Nanobody substitutions against an Acinetobacter DUF4102 domain-containing protein

The target was a DUF4102 domain-containing protein from Acinetobacter.

Target sequence: MPKVIISLSDSKIKSVISTHKKSLDRNIKLSDGGSLYLLLDKKDGVYWRFDYVRPITKKRATIAIGVYPAYSLAKARSKRNEFREQLTQNLDPQF

Starting nanobody, numbered sequentially along the chain: QVQLVESGGGLVQAGGSLRLSCAASGRTDSVNIMGWFRQAPGKEREFVAAISYNSVFIYYADSVKGRFTISRDNAKNTVYLQMNSLKPEDTAVYYCAAGEFAYLSSLGTDEFDYWGQGTQVTVSS

All structures and outcomes here were computed, not measured, and real binding may differ.

1. D29W+G108I changed the starting nanobody's D29 in CDR1, which grazed target R26, and G108 in CDR3, which had no stable contact. Carrying both, the binder was predicted to attach about as firmly, so the start remained the working design. W29 made a backbone hydrogen bond to target R26 and I108 lay against target K3, but binder Y103 lost its hydrogen bond to target K12. Gains and losses may have cancelled.

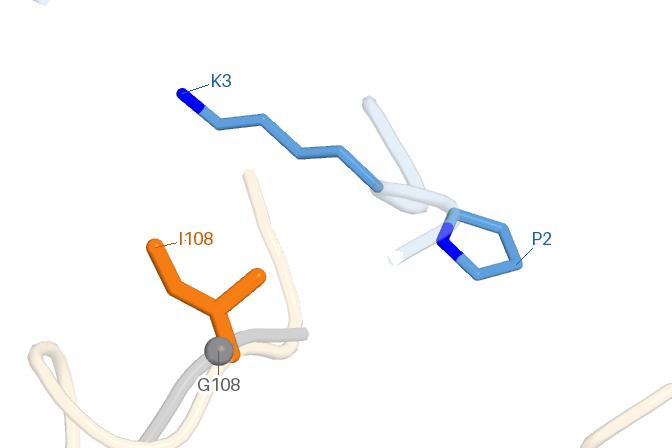
G108I near target P2 and K3, with the old side chain gray, the new one orange and target residues blue. Dashes in these pictures mark polar contacts in a single prediction; some don't hold up in repeat predictions, and the text doesn't count them.

2. T28S+F101D replaced binder T28 in CDR1, whose backbone hydrogen-bonded to target R26, and F101 in CDR3, which rested on target K29, S31 and Y37. Given this pair, the model expected diminished binding, and it was dropped. No reliable pose emerged. Trading a broad aromatic ring for a small charged group seemed the likelier cause, though the substitutions were not separated.

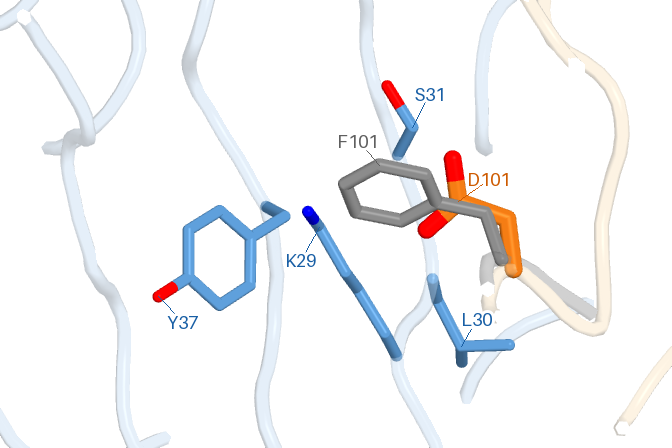
F101D with target K29, L30, S31 and Y37.

3. L107Y altered a CDR3 leucine that only brushed target K3. The binder with L107Y was expected to bind about as avidly as the working design, which stayed unchanged. Y107 formed a backbone-to-backbone hydrogen bond with target V4, while binder E46 and Y59 met target M1 and V4, respectively. These contacts may have counted for little because chain ends are often mobile.

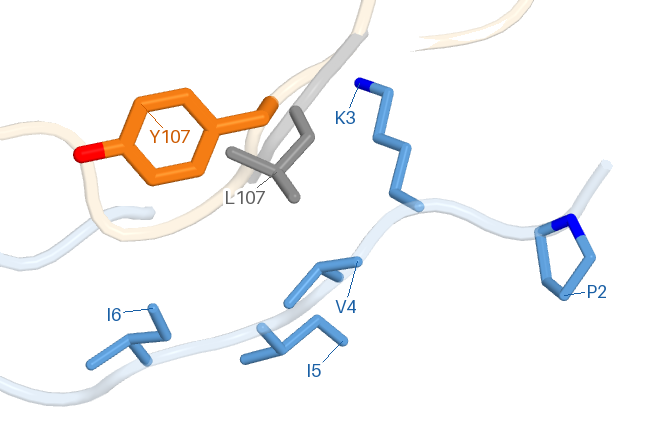
L107Y beside target residues P2 through I6.

4. F101T, on its own, removed the CDR3 ring that covered target K29, S31 and Y37. In silico, it lowered affinity and was not kept. The model could not place the binder with confidence. Threonine is probably too short to span the lysine's hydrocarbon stem and the tyrosine ring, a shortcoming it shares with aspartate.

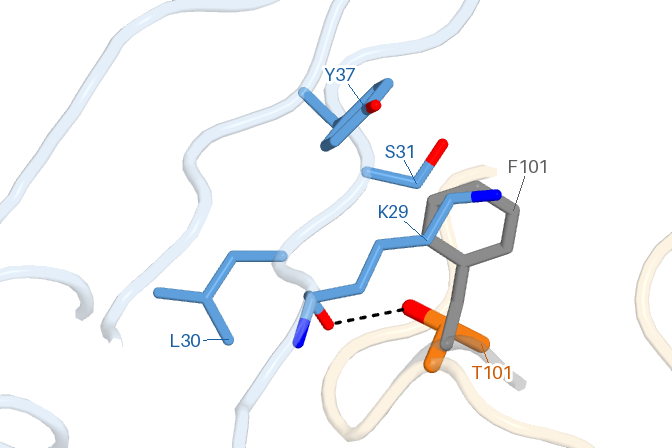
F101T shown against target K29, S31 and Y37.

5. S106L replaced a CDR3 serine in light contact with target K3 and I5. This variant roughly kept its predicted affinity and was not adopted. L106 packed against both target residues, while binder S105 switched its hydrogen bond from target S31 to the backbone of target G33. Extra hydrophobic contact here apparently offered little.

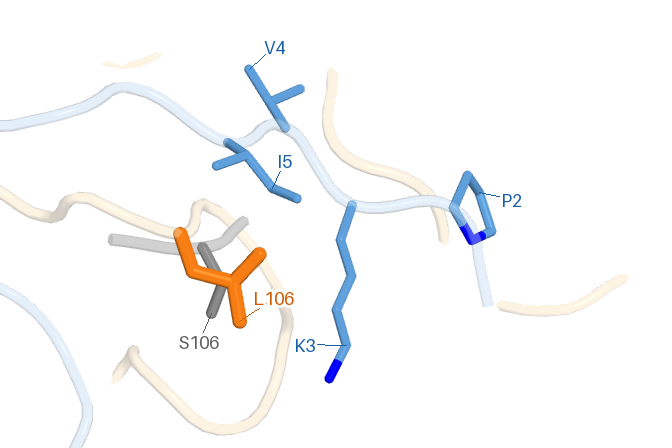
S106L next to target K3 and I5.

6. D29E lengthened the acidic CDR1 residue that grazed target R26. Carrying D29E, the binder was modelled to attach with about equal firmness, and the working design stood. E29 likewise hardly reached the arginine, so the extra carbon yielded no salt bridge.

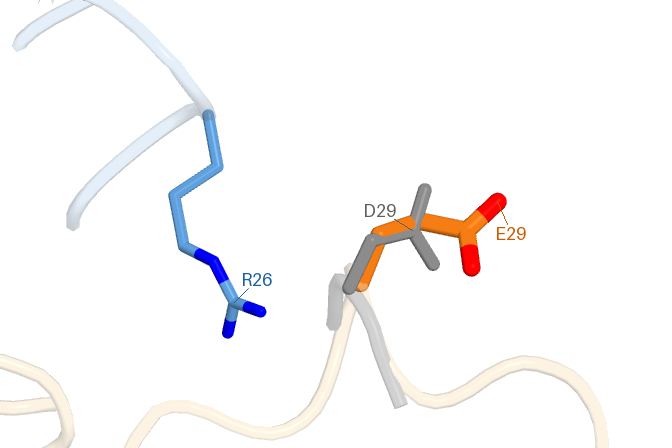
D29E and target R26.

7. Y59R+S105T changed binder Y59 in CDR2, which had no lasting contact, and S105 in CDR3, which hydrogen-bonded to target S31. Given these substitutions, the model expected improved binding, and this became the working design. R59 lay against target I6. T105 made backbone hydrogen bonds with target I5 and I6 and packed on target I6 and D32.

CDR2 also shifted: binder F57 moved from target V16 to I6, while binder V56 took up V16 and made a backbone hydrogen bond to target K12. Binder N32 lost its hydrogen bond to target R26. Better enclosure of the hydrophobic I6 may have helped, but neither substitution could be credited alone.

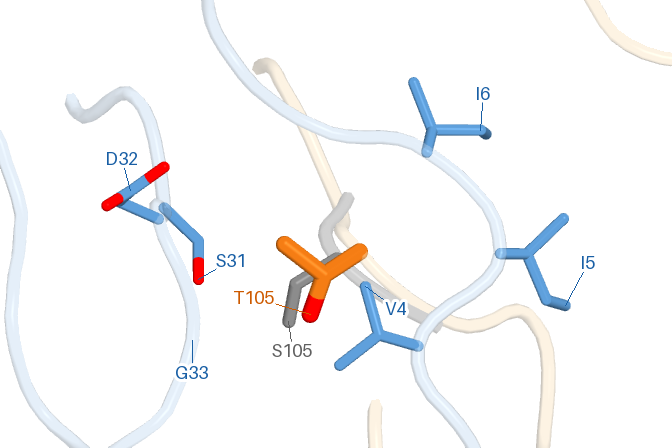
S105T among target I5, I6, S31 and D32.

8. S106T added a methyl group to the CDR3 serine that skimmed target K3 and I5. The binder with S106T was predicted to bind about as avidly as the working design and was set aside. T106 only brushed target V4 and I5, consistent with a peripheral position.

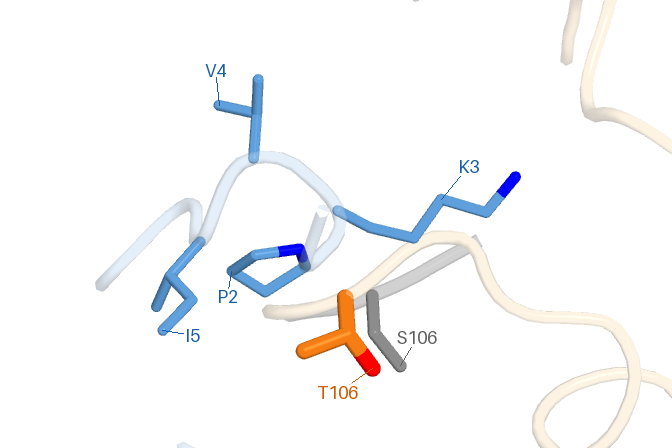
S106T near target K3, V4 and I5.

9. F101T was tried again, now alongside R59 and T105, with the binder's phenylalanine still lying on target K29, S31 and Y37. In silico, it sharply lowered affinity and was discarded. Once more there was no trustworthy pose, suggesting that the new contacts around target I6 could not replace this aromatic anchor.

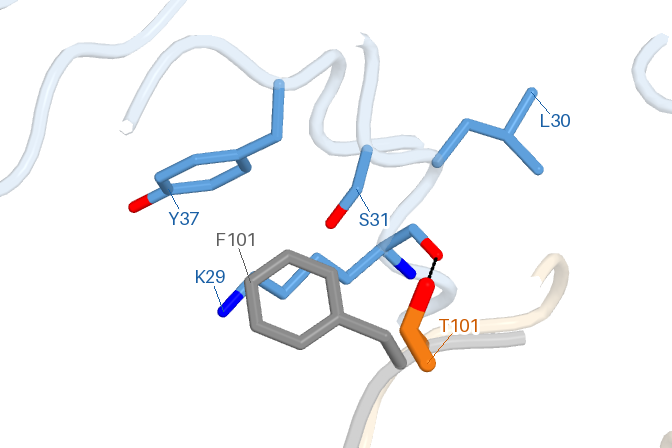
F101T with target K29, S31 and Y37.

10. V31T+Y53F changed binder V31 in CDR1, whose backbone hydrogen-bonded to target R26, and Y53 in CDR2, which hydrogen-bonded to target D25 and packed on D25 and R26. The variant's computed affinity stayed about level, so neither substitution was retained. T31 only grazed target R26, F53 rested on target R26 and I28, and binder N32 regained its bond to R26. The tyrosine hydroxyl seemed dispensable, at least in this combination.

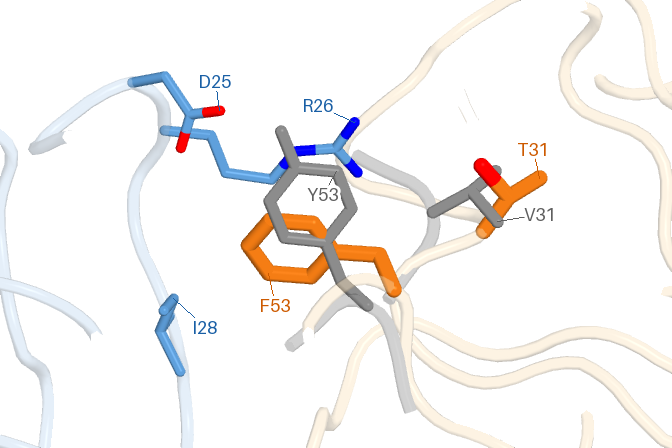
Y53F and V31T beside target D25, R26 and I28.

11. T105N replaced the CDR3 threonine that paired backbones with target I5 and I6 and leaned on target I6 and D32. Carrying T105N, the binder was expected to attach about as firmly, and threonine stayed. N105 kept the backbone bond to target I6 and packed on target D32 and G33. Another compact polar residue probably sufficed because that bond needs no particular side chain.

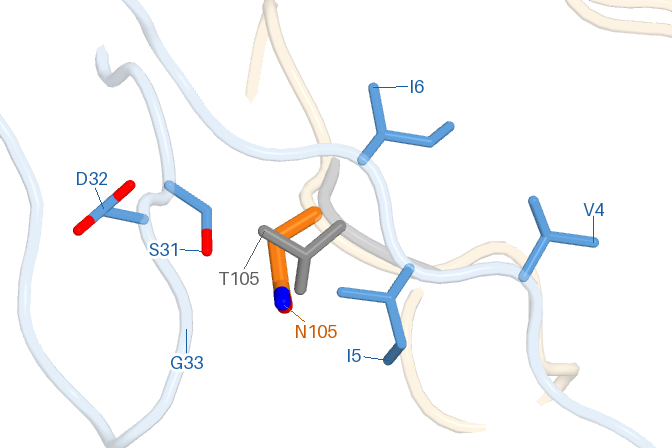
T105N with target I6, D32 and G33.

12. D110E extended a CDR3 aspartate that had no steady partner on the target. Given D110E, the model expected essentially unaltered binding, and it was not carried forward. E110 reached target K3 and formed a salt bridge. Exposed ion pairs often gain little because water already solvates both charges well.

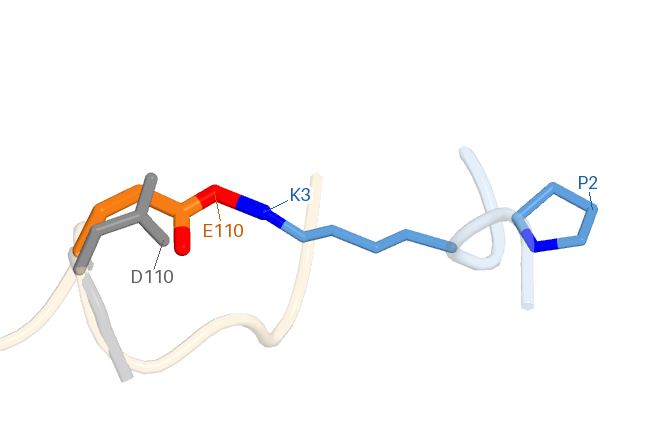
D110E near target P2 and K3.

13. D110S removed the charge from the same unengaged CDR3 position. The binder with D110S was predicted to bind about as avidly as the working design, which was kept. S110 found no stable contact either, so the position appeared to contribute little with or without a charge.

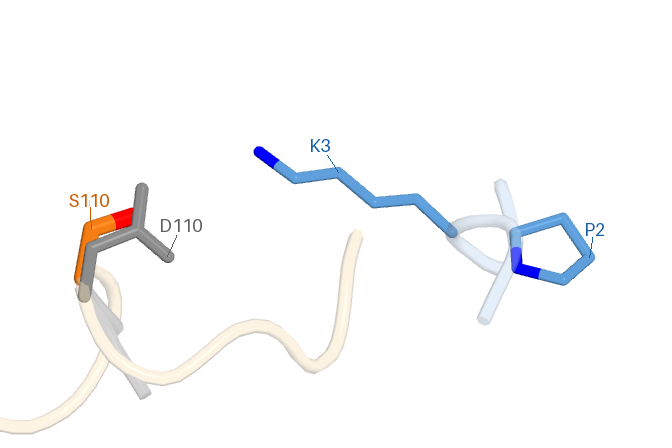
D110S near target P2 and K3.

14. S106D put an acid in place of the CDR3 serine that lightly touched target K3 and I5. In silico, it reduced affinity and was rejected. Yet D106 packed against target K3 and formed a salt bridge with it, and binder T105 gained a hydrogen bond to the backbone of target G33. The contacts did not explain the loss. Since leucine and threonine were tolerated, the cost of partly desolvating a carboxylate is one possibility.

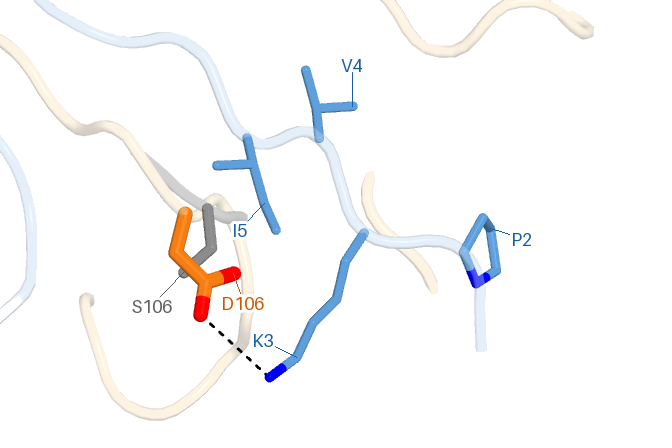
S106D beside target K3 and I5.

15. V56N+S106E changed binder V56 in CDR2, which packed on target V16 and made a backbone hydrogen bond to target K12, and S106 in CDR3, which skimmed target K3 and I5. The variant lost predicted affinity and was dropped. N56 kept the bond to target K12 but lost the packing on V16, while E106 scarcely met target I5. Either the missing hydrophobic contact or the acid at binder position 106 could have been responsible.

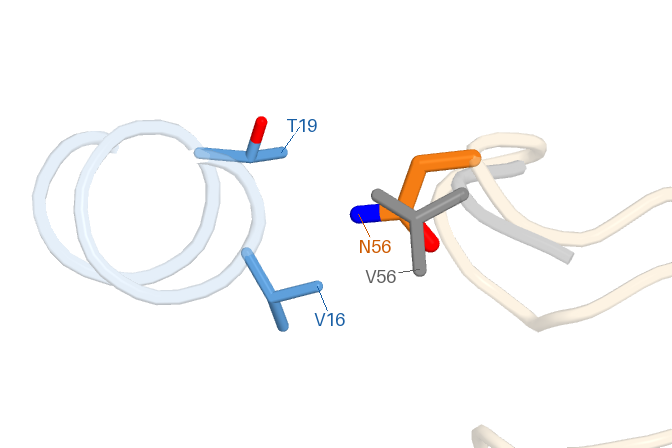
V56N facing target V16 and T19.

16. V56Y replaced the same CDR2 valine, which touched the target helix at K12 and V16. Carrying V56Y, the binder was predicted to attach much more firmly, and this became the working design. Y56 retained the backbone bond to target K12 and spread across target V16, T19 and I28. Binder N54 lost contact with target T19, while binder N32 recovered its hydrogen bond to target R26. The ring probably covered a largely nonpolar patch between helix and strand that valine was too small to fill.

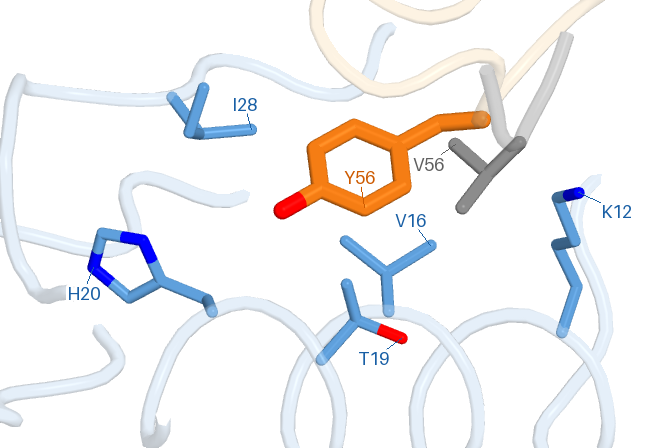
V56Y with target K12, V16, T19 and I28.

17. T105S restored the original CDR3 serine, replacing a threonine that packed on target I6 and D32 and shared a backbone hydrogen bond with I6. Given T105S, the model expected improved binding, making this the working design. S105 kept the backbone bond and regained its hydrogen bond to target S31, while binder R59 left target I6. Losing the methyl may have let the hydroxyl orient better. This also cast doubt on threonine's part in design 7, although the surrounding sequence now differed.

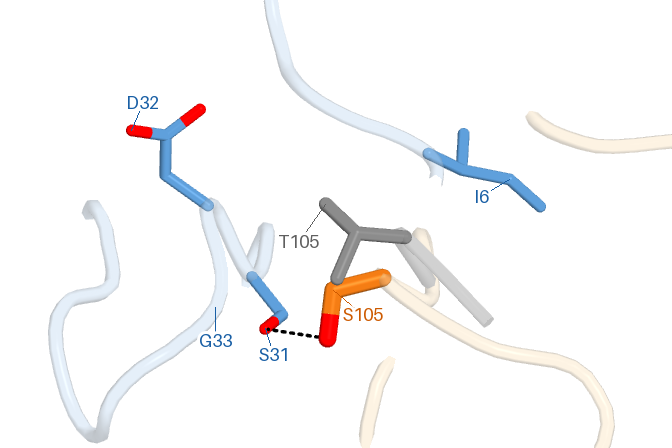
T105S among target I6, S31, D32 and G33.

18. N32K+S105Q replaced binder N32 in CDR1, hydrogen-bonded to target R26, and S105 in CDR3, bonded to target S31 and the backbone of target I6. The binder with both was expected to bind far less avidly than the working design and was discarded. No dependable pose was found. Lysine may have repelled target R26, or glutamine may have crowded a snug site; the pair could not distinguish these explanations.

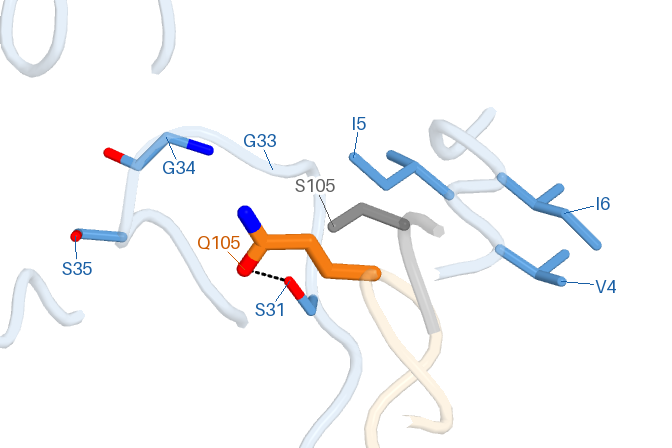
S105Q with target I6, S31 and G33.

The best overall was design 17, which differed from the start only by V56Y+Y59R. It had a confidently modelled interface and far stronger predicted binding than the starting nanobody.

Final sequence: QVQLVESGGGLVQAGGSLRLSCAASGRTDSVNIMGWFRQAPGKEREFVAAISYNSYFIRYADSVKGRFTISRDNAKNTVYLQMNSLKPEDTAVYYCAAGEFAYLSSLGTDEFDYWGQGTQVTVSS

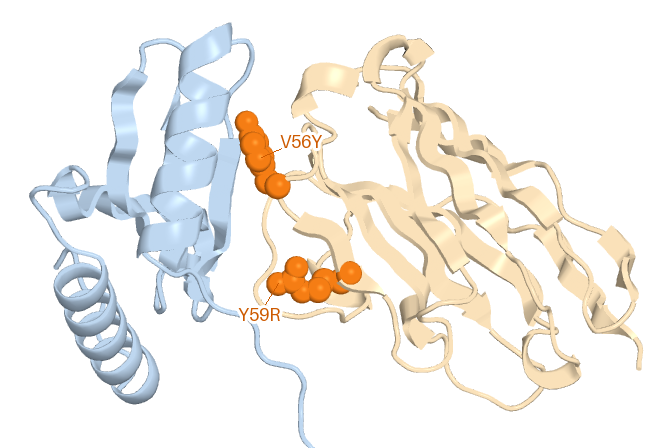
The final complex, with the target pale blue, the binder pale orange and side chains that differ from the start as orange spheres.

For this target, the predictions favored aromatic side chains at binder position 56, over target V16, T19 and I28, and at 101, over target K29, S31 and Y37. Binder Y103, never varied, packed on target I6, L8, K12 and L30. Binder A102 and Y103 paired backbones with the target strand at K29 and S31, beside a salt bridge from binder E100 to target K29.

Binder position 105 suited a compact polar residue, with serine preferred in the final context. Binder V31, N32 and Y53 held the target loop at D25 and R26, while binder F57 and L107 covered target I6. Binder R59 was retained, but its own contribution remained uncertain.

The predictions argued against a small polar residue at binder position 101, aspartate at 106, and the pairs V56N+S106E and N32K+S105Q. Added packing or salt bridges at target K3 brought no predicted gain.